Substitutions at a modelled interface between an antibody Fv and a luciferase family protein from Halobacteria

The antibody covers a mixed patch of the target, a luciferase family protein from Halobacteria. An exposed phenylalanine lies at its center, an arginine and two glutamates supply charge on one side, and a histidine and leucine loop borders the other. The effects on binding described here are computed by scoring interfaces that are themselves modelled, and nothing has been measured. Residues are numbered sequentially along each chain.

Target sequence: MIRRNSPLVERLIREAGSWPGVTVGDHRFGGTEFLVASREIGHVHGWGMLDVNFLRRLRDVLVDADLTGVHHLLTDSGWTTFMLRTEADYDRARWLLRLSYLYQVSVLQKRADGTEPYAAVDVAAELRKLDPPEAVRAAFERRSAPA

Starting design, the first baseline: VH: QVQLVQSGAEVKKPGSSVKVSCKASGGSLYTSVVSWVRQAPGQGLEWMGWIVRIYRSINYAQKFQGRVIITADESSNTAYMELNSLKSEDTAVYYCAKARLLLSGRGAEIDPEDAAIWGQGTMVTVSS VL: DIVLTQTPLSLPVSLGDQASISCRSSQSLVDRYGDNDFHWYLQKPGQSPKLLIYKVSNRASGVPDRFSGSGSGTDFTLKISRVEAEDLGVYFCSQVSSSDTLTFGAGTKLELK

The predicted pose of the binder on its target:
């Protein structure tokens, strides 16, 4: 299989691949996926179709805030699709993937024994750097079962 | 009620090309994996390649790389396979087969039951 | 590419016999989720292939329970507990690799003695 990534997609892969505990691998149909432990945070295709995995409640808030779109195939899910086409799109693409990463790390840290690369990530501090809208922050920080 | 209907039998001379069509009714090829598989007389099944239009993914078996072109036209819901530089050993029945894409918590997956949808086959005979 | 080797290539039977067909992969088919993307097809004379068993052991819709599949990794088996006339034909194993390639075994012809 020959995969041709845009420069923006290559940049996202390099940056997200540097995050503590992220592994980068092939995703089927020519995509590239991002895992932390065994959890997929998202995957991207070479022309910039970025699918990011969220808890359903968080996905709903993000879509409602017009920060990303519903998934191109599975609209009734926690998955979103964002198109990374231009330089202006890069910050939002990174932001979305980073948000998913931080959420998964927050879950994983509850069981971490302190030896994993993500164990030292200060999720609260990193979330503050993302500066999400209040509705997104509230959905991210909610730990109870859905209402 | 998804059906794949292929174009009719063809007789070709060595060195020429053939283009076989595969029209789907009842289901979109845009969101499907469409494979081309051939079977020479008395022989087994040989995968030639697939196209997944929504992901702009085309993959060919190494044996056919450089001779096969697989395309799809979403407006007519039709896939095509073109095989160039035909030889007598290319005499075979050519099948299209499709599988629907599903999504799970693991991302896009091939629906294994929908992968049973095959066209009727197209006989291509290459003779001098 | 992954190579699938089927044995036997021809399996003569009497109706009512138990039949067993083996397929061996040149490399492990276990994906990162622990699943094997390995399948069995039946092609009856003059027909297109039809899916019989998917993901090792799951019968496709309408497939009788006399068919069962088993195996993991590199070794897979299809069993027919009591062969009927409608079961005659050529059985193919297949796999879909993580590199988005598909291969078939050479086929096993189930035929009357």
């Amino acid at each position: 299989m020959i995969r041709r990534n845009s420069p923006l997609v290559e940049r996202l892969i390099r940056e997200a691949g540097s995050w503590p505990g992220v592994t980068v691998g092939d995703h089927r149909f020519g995509g590239t996926e991002f895992l932390v432990a065994s959890r997929e945070i998202g995957h991207v295709h070479g022309w910039g179709m970025l699918d990011v995995n969220f808890l359903r409640r968080l996905r709903d808030v993000l879509v409602d805030a017009d920060l990303t779109g519903v998934h191109h195939l599975l609209t009734d899910s926690g998955w979103t699709t964002f198109m990374l086409r231009t330089e202006a799109d890069y910050d939002r693409a990174r932001w979305l993937l980073r948000l998913s990463y931080l959420y998964q790390v927050s879950v994983l840290q509850k069981r971490a024994d302190g030896t994993e690369p993500y164990a030292a990530v200060d999720v609260a501090a990193e979330l503050r750097k993302l500066d999400p809208p209040e509705a997104v922050r509230a959905a991210f920080e909610r730990r109870s079962a859905p209402a | 009620q998804v059906q794949l209907v292929q174009s009719g039998a063809e007789v070709k001379k060595p060195g020429s090309s053939v283009k076989v069509s595969c029209k789907a009714s009842g289901g979109s090829l845009y969101t499907s994996v469409v494979s081309w598989v051939r079977q020479a007389p008395g022989q087994g099944l040989e995968w030639m390649g697939w196209i997944v239009r929504i992901y702009r993914s085309i993959n060919y078996a190494q044996k056919f790389q450089g001779r096969v072109i697989i395309t799809a036209d979403e407006s007519s819901n039709t896939a095509y396979m073109e095989l160039n530089s035909l030889k007598s050993e290319d005499t075979a029945v050519y099948y299209c087969a499709k599988a629907r894409l599903l999504l799970s918590g693991r991302g896009a997956e091939i629906d294994p039951e929908d992968a049973a949808i095959w066209g009727q086959g197209t006989m291509v005979t290459v003779s001098s | 590419d992954i190579v699938l080797t089927q044995t036997p290539l021809s399996l003569p039977v009497s109706l009512g016999d138990q039949a067993s067909i083996s397929c061996r992969s040149s490399q492990s088919l276990v994906d990162r989720y622990g699943d094997n993307d390995f399948h069995w097809y039946l092609q009856k004379p003059g027909q297109s292939p039809k899916l019989l068993i998917y993901k090792v052991s799951n019968r496709a819709s309408g497939v009788p329970d006399r068919f069962s599949g088993s195996g993991s990794g590199t070794d897979f088996t299809l069993k027919i507990s009591r062969v009927e006339a409608e079961d005659l034909g050529v059985y193919f194993c297949s796999q879909v690799s993580s590199s988005d390639t598909l291969t078939f075994g050479a086929g096993t012809k189930l035929e009357l003695k």

In the starting model, target F29 is enclosed mainly by the heavy chain, through V33, W50, V52, Y55, S57, L101 and I110. Heavy Y55 also reaches H45, M49 and H72 and hydrogen-bonds to H72. Heavy I54, L101 and L103 lie along the target's H71-L74 loop, and heavy R56 rests on W47. The light chain supplies the charge: R32 forms salt bridges with E33 and E40, while D37 and D100 both pair with R28.

Step 1 combines heavy R106K with light D100K. The pair is disfavored by the calculation, and the baseline stands. In the baseline, D100, in the third light-chain loop, packs against target R28 and F29, forms a salt bridge with R28 and hydrogen-bonds to the F29 backbone. R106, in the third heavy-chain loop, only grazes H27 and E40. The variant's placement is uncertain, so its new contacts cannot be read. A likely reason for the drop is that K100 puts a positive charge beside the positive R28.

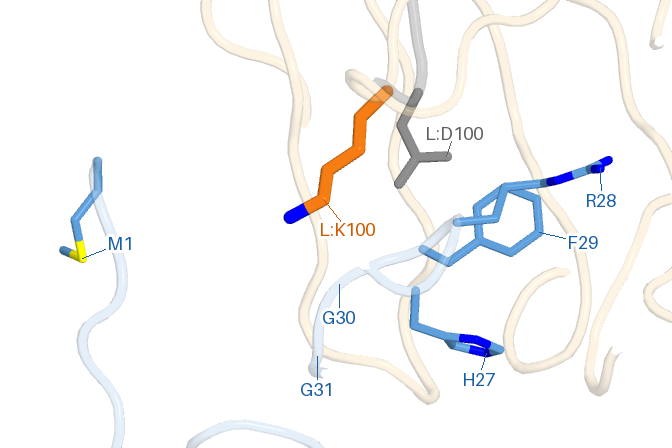
Close-up of light D100K, with the old side chain in gray, the new one in orange and target residues M1, H27, R28, F29, G30 and G31 in blue. These views use one predicted model apiece and draw its polar contacts as dashes; the text goes by what most predictions agree on, which may be fewer bonds.

Step 2 makes three substitutions: heavy Y55N, heavy L103A and light D37L. Together they are predicted to be deleterious, and the baseline is kept. Y55, in the second heavy-chain loop, touches F29, H45, M49 and H72; L103 packs on H71, L73 and L74; D37, in the first light-chain loop, pairs with R28. The model does not place the variant reliably. The trio probably costs both nonpolar surface and a charge pair, but the shares cannot be separated.

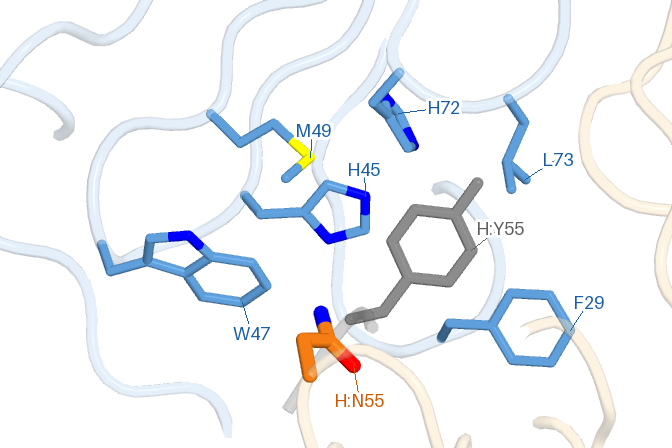
Close-up of heavy Y55N, with the variant laid onto the earlier design's pose and target residues F29, H45, W47, M49, H72 and L73.

Step 3 tests heavy V52G, R56Y and R106K. Computed binding goes down, so the baseline is unchanged. V52 and R56 both belong to the second heavy-chain loop, where V52 packs on F29 and R56 lies against W47. No trustworthy pose shows what replaces these contacts. Glycine has no side chain to offer F29, which may account for part of the loss; the effect of Y56 remains unresolved.

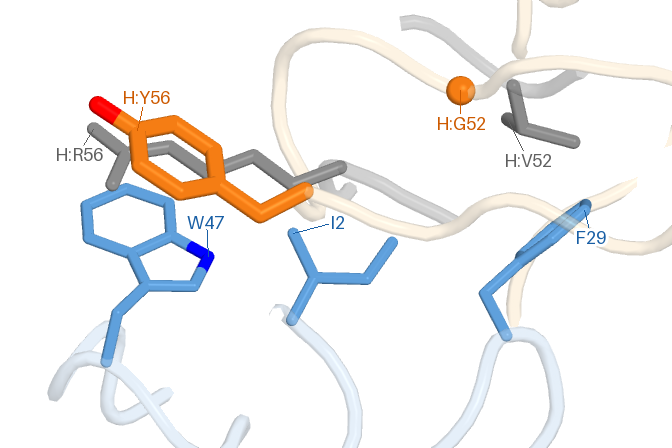
Close-up of heavy R56Y and V52G, with target residues I2, F29 and W47.

Step 4 pairs heavy R53P with light D100P. This combination is predicted to be harmful and is not carried forward. R53 has no steady contact with the target, whereas D100 holds R28 and F29 as described above. Proline is uncharged and cannot keep the salt bridge to R28, a plausible cause of the decline, although the variant's pose is too uncertain to confirm it.

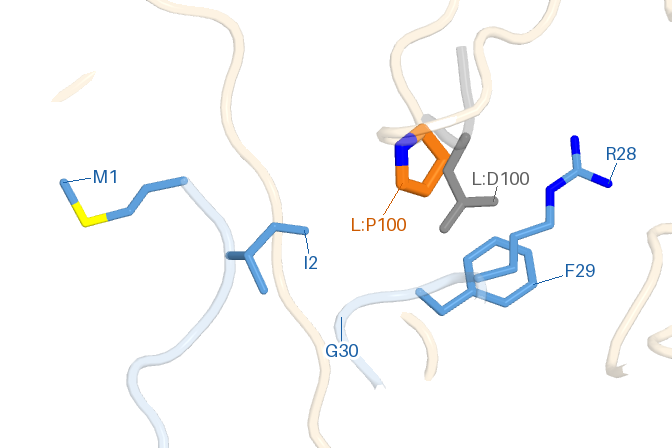
Close-up of light D100P, with target residues M1, I2, R28, F29 and G30.

Step 5 introduces heavy V52T, heavy I54K and light S97Y. The calculation strongly disfavors the set, and the baseline remains in place. V52 packs on F29, I54 packs on H72 and L73, and S97, in the third light-chain loop, comes only marginally near R28. The new arrangement is not predicted with confidence. One reasonable inference is that a charged lysine suits the nonpolar L73 poorly, but the three changes are not tested apart.

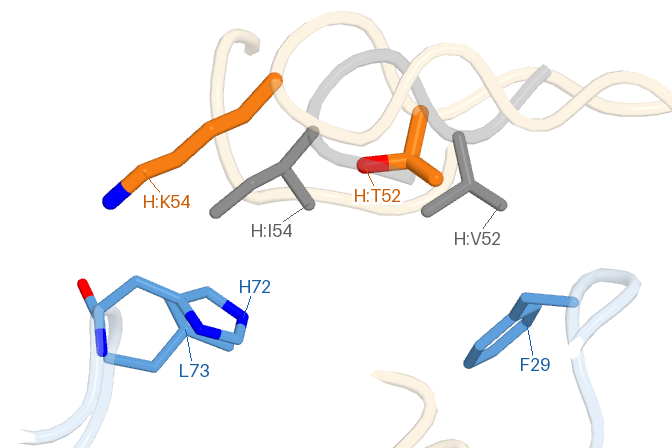
Close-up of heavy I54K and V52T, with the variant laid onto the earlier design's pose and target residues F29, H72 and L73.

Step 6 makes a single substitution, heavy S104Y, in the third heavy-chain loop. It is favored by the calculation and becomes the new baseline. S104 has only a marginal approach to W79; Y104 makes a hydrogen bond to R28 through its own backbone. Elsewhere, light Y33 gains a hydrogen bond to E40, while heavy I54 and L103 lose their packing on L73. The new polar contacts may outweigh those losses, though the listed contacts do not show the tyrosine ring itself touching the target.

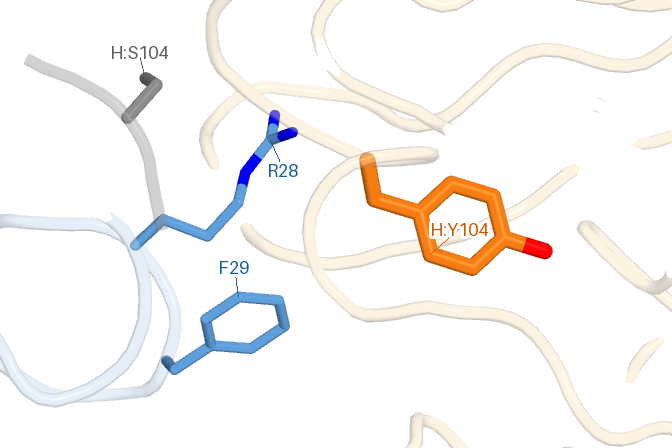
Close-up of heavy S104Y, with the old binder laid onto the new pose and target residues R28 and F29.

Step 7 combines heavy L101F, heavy G105I and light Y33N. The trio is predicted to be neutral, and the baseline does not change. F101 retains the packing of L101 on F29 and L73, I105 adds packing on F29, and heavy I54 regains L73. N33, however, lacks the hydrogen bond that Y33 makes to E40. Added nonpolar contact and lost polar contact may roughly cancel.

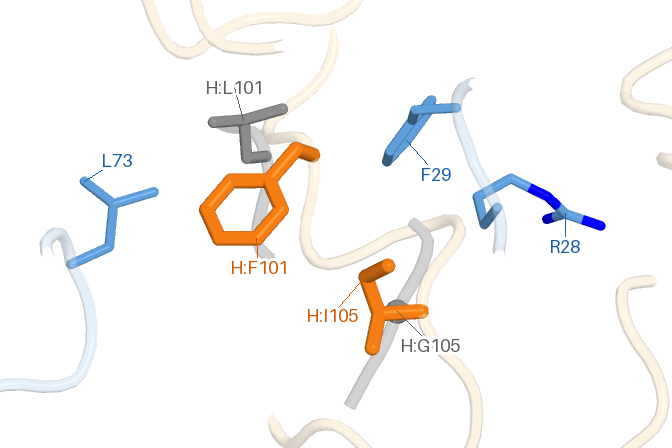
Close-up of heavy L101F and G105I, with target residues R28, F29 and L73.

Step 8 tests heavy S57G, heavy Y104K and light R32Q. Affinity is expected to fall sharply, and the baseline is retained. S57 packs on F29, Y104 holds R28 through its backbone, and R32, in the first light-chain loop, packs on E33 and L35 and forms a salt bridge with E33. The variant's contacts are not resolved. Glutamine is neutral and cannot replace that salt bridge, which probably contributes, but the other two substitutions may matter as well.

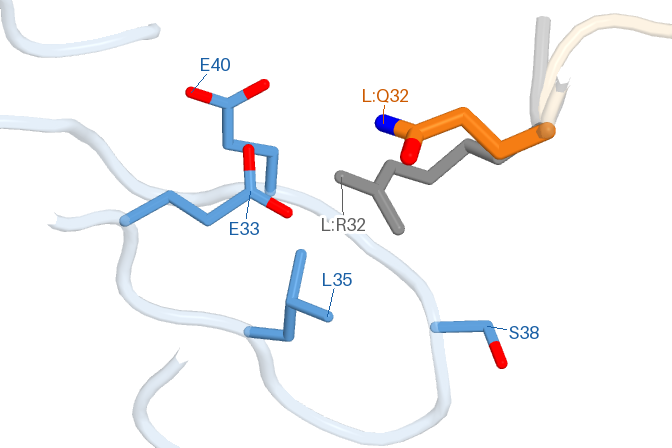
Close-up of light R32Q, with the variant laid onto the earlier design's pose and target residues E33, L35, S38 and E40.

Step 9 changes only heavy V33L, in the first heavy-chain loop. It is predicted to be deleterious, so the baseline stays. V33 packs on F29, and the model gives no dependable position for L33. Both side chains are nonpolar, so the difference may lie in size: the larger leucine may fit less well beside F29.

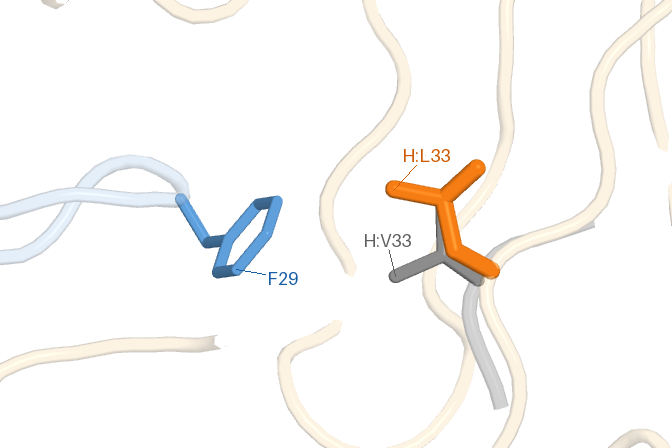
Close-up of heavy V33L, with target residue F29.

Step 10 joins heavy R56K to light Y33G. Computed binding goes down by a large margin, and the pair is set aside. R56 packs on W47, and Y33 hydrogen-bonds to E40. The pose of the variant is unclear. Glycine has no side chain with which to keep the bond to E40, a likely part of the cost; whether K56 also hurts cannot be told from this pair.

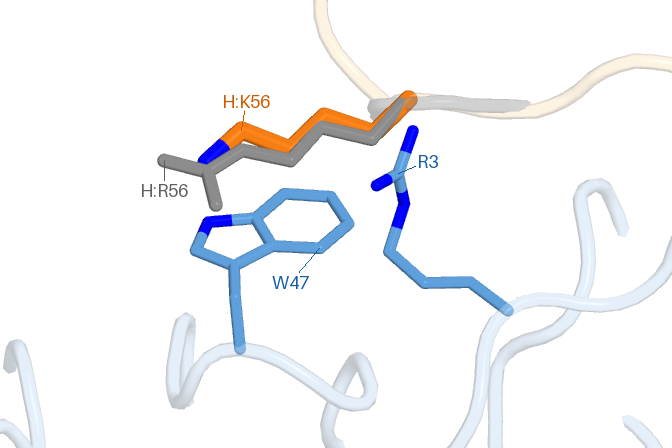
Close-up of heavy R56K, with target residues R3 and W47.

Step 11 combines heavy G105L and A115V, both in the third heavy-chain loop. Together they are expected to enhance affinity greatly, and they form the new baseline. G105 hardly meets R28, whereas L105 packs on L73 and L74. Y104 now packs on R28 and F29 too. Position 115 has no steady target contact before or after. The added nonpolar surface at L105 is the most visible explanation, but the substitutions are not separated.

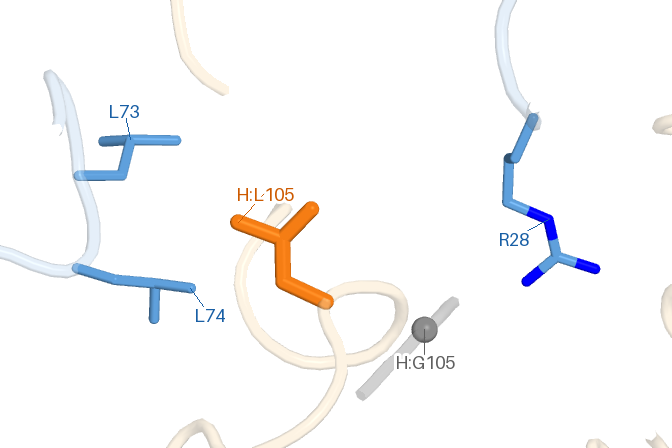
Close-up of heavy G105L, with target residues R28, L73 and L74.

Step 12 isolates heavy Y55M. The calculation disfavors it heavily, and the baseline is unchanged. M55 still packs on F29, H45 and H72, but it loses M49 and the hydrogen bond to H72. Packing of heavy T31 on L73 and of light D100 on F29 also disappears. Methionine is nonpolar but lacks tyrosine's hydroxyl and aromatic ring, which probably explains why partial packing is not enough.

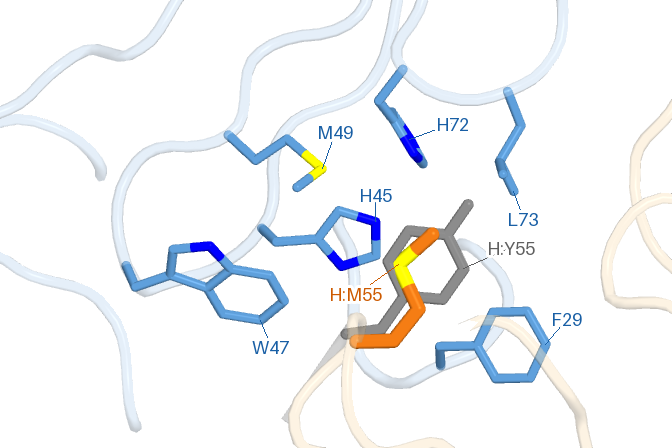
Close-up of heavy Y55M, with target residues F29, H45, W47, M49, H72 and L73.

Step 13 brings together heavy R100T, light V30L and light D31E. The set is predicted to be beneficial and becomes the new baseline. None of the three positions has a steady target contact before or after. Heavy V33 even loses its packing on F29, and the hydrogen bond from light Y33 now goes to the E40 backbone. The contacts do not explain this gain.

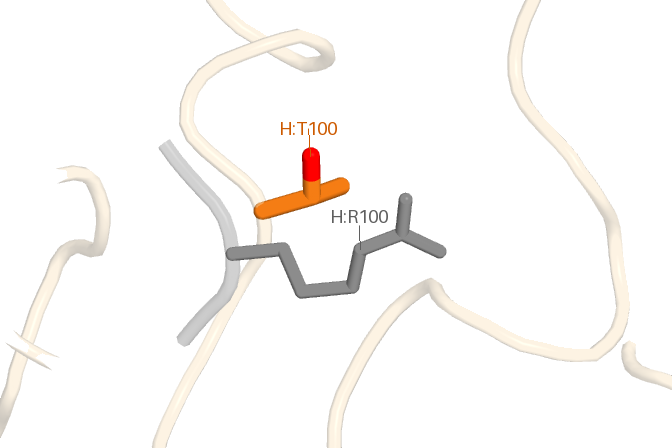
Close-up of heavy R100T, with no target residue close enough to be drawn.

Step 14 substitutes heavy I54L, Y55I and A108L. The trio is predicted to be very harmful, leaving the baseline as it is. I54 packs on H72, Y55 makes its full set of contacts, and A108 has only a slight approach to L74. The variant cannot be placed with confidence. Isoleucine cannot supply the hydrogen bond of Y55 to H72, which may be a major loss, though the trio does not isolate it.

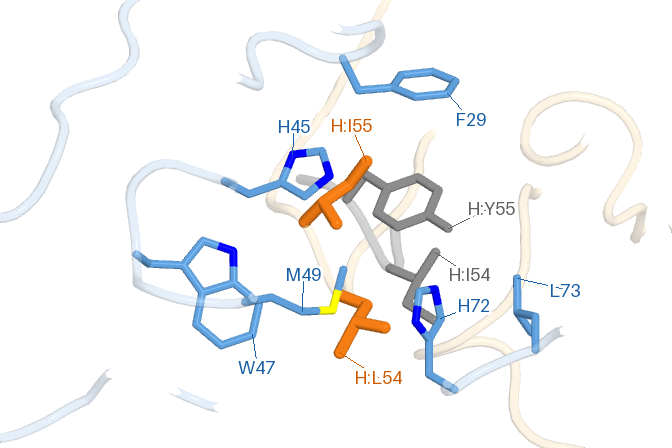
Close-up of heavy Y55I and I54L, with target residues F29, H45, W47, M49, H72 and L73.

Step 15 combines heavy Y55L, heavy R106F and light V96A. Affinity is expected to be much reduced, and the baseline holds. L55 keeps F29 and H45 but loses M49 and all contact with H72. F106 has no steady target contact, in place of the light touches R106 makes on E40, N53, L74 and W79. New contacts do appear: A96 hydrogen-bonds to R28 through its backbone, and heavy L102 packs on L74. They evidently do not compensate, perhaps because leucine lacks the polar group of Y55.

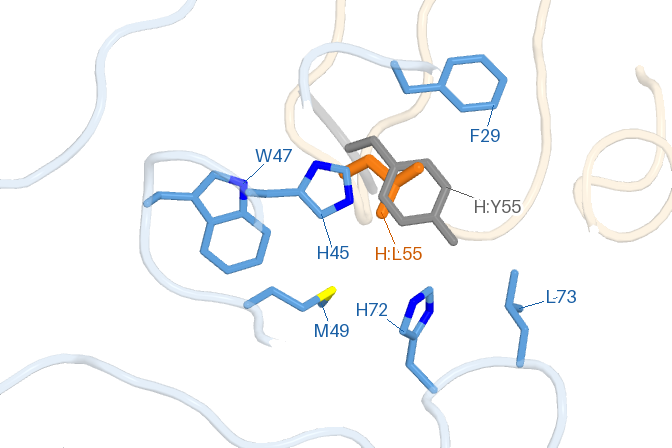
Close-up of heavy Y55L, with target residues F29, H45, W47, M49, H72 and L73.

Step 16 pairs light Y33N with light D100N. The pair is disfavored by the calculation and is dropped. N100 still packs on F29 and hydrogen-bonds to its backbone, but it loses the packing and salt bridge with R28. N33 no longer bonds to the E40 backbone. Light E31 gains a salt bridge with R28, yet the prediction still falls. Asparagine's lack of charge is a probable factor, with the loss at Y33 a possible second.

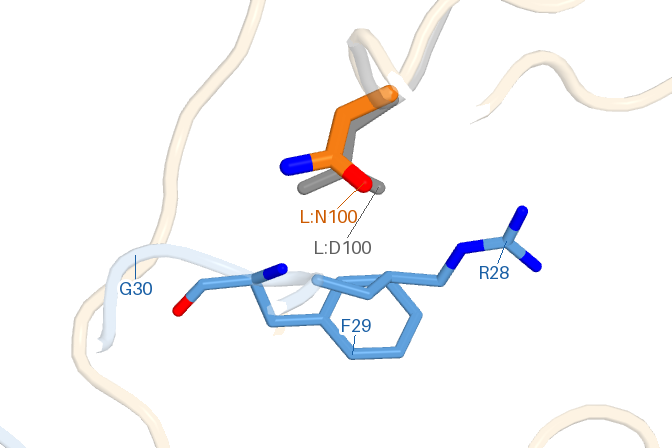
Close-up of light D100N, with target residues R28, F29 and G30.

Step 17 changes heavy R106H alone. It is predicted to be harmless, with no meaningful gain, so the baseline remains. R106 makes only slight contact with E40, N53, L74 and W79, and H106 keeps only a slight contact with L74. With so little at stake in either case, a small effect is unsurprising.

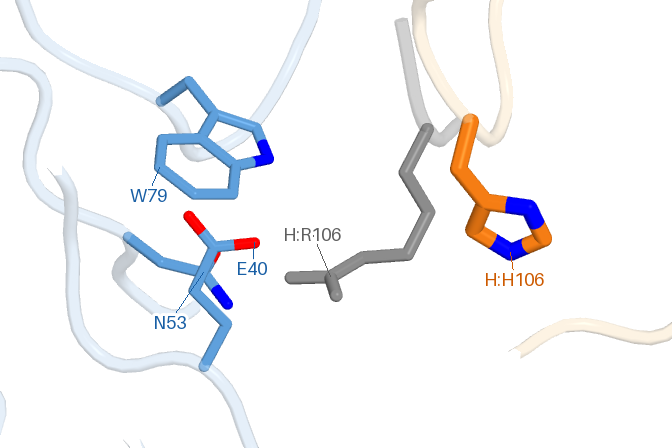
Close-up of heavy R106H, with target residues E40, N53 and W79.

The best design overall is the baseline set at step 13. It carries heavy R100T, S104Y, G105L and A115V with light V30L and D31E, and it is predicted to bind far better than the starting design.

Final design: VH: QVQLVQSGAEVKKPGSSVKVSCKASGGSLYTSVVSWVRQAPGQGLEWMGWIVRIYRSINYAQKFQGRVIITADESSNTAYMELNSLKSEDTAVYYCAKATLLLYLRGAEIDPEDVAIWGQGTMVTVSS VL: DIVLTQTPLSLPVSLGDQASISCRSSQSLLERYGDNDFHWYLQKPGQSPKLLIYKVSNRASGVPDRFSGSGSGTDFTLKISRVEAEDLGVYFCSQVSSSDTLTFGAGTKLELK

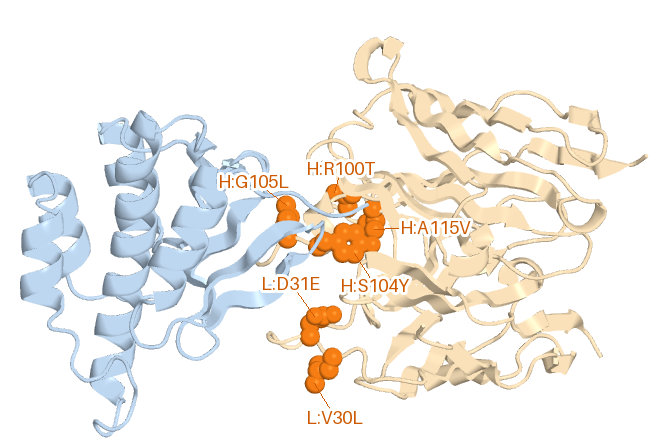
The whole final complex, with the target in pale blue, the binder in pale orange and the side chains that differ from the start as orange spheres.

The predictions favor a binder that encloses F29 with nonpolar and aromatic side chains while answering the charges beside it. Heavy Y55 is the clearest requirement: methionine alone is strongly disfavored, and asparagine, isoleucine and leucine all appear in losing combinations. The position seems to want an aromatic side chain that can also hydrogen-bond to H72. Heavy W50, V52 and L101 supply further packing on F29. Glycine and threonine at 52 occur only in losing sets, while phenylalanine at 101 is tolerated in a neutral one. Leucine at heavy 33 is disfavored, even though V33 itself does not keep its contact with F29 in the final model.

Near L73 and L74, the predictions favor leucine at heavy 105, with the caution that it arrives together with A115V; isoleucine there belongs to a neutral set. Tyrosine is favored over serine at heavy 104. Lysine at heavy 54 or 104 is best avoided, although each was tried only in company.

On the charged side, acidic residues at light 37 and 100 suit R28, and a basic residue at light 32 suits E33. Lysine, proline and asparagine at 100 all accompany losses, as do leucine at 37 and glutamine at 32, but none was tested alone. Light Y33 offers a useful hydrogen bond to E40, yet its importance is uncertain, since asparagine there appears in both a neutral and a losing set. Heavy R56 is prudent to keep against W47, while heavy 106 tolerates histidine. Finally, the gain at step 13 is a reminder that positions without target contact can still matter in the prediction, for reasons the contacts do not reveal.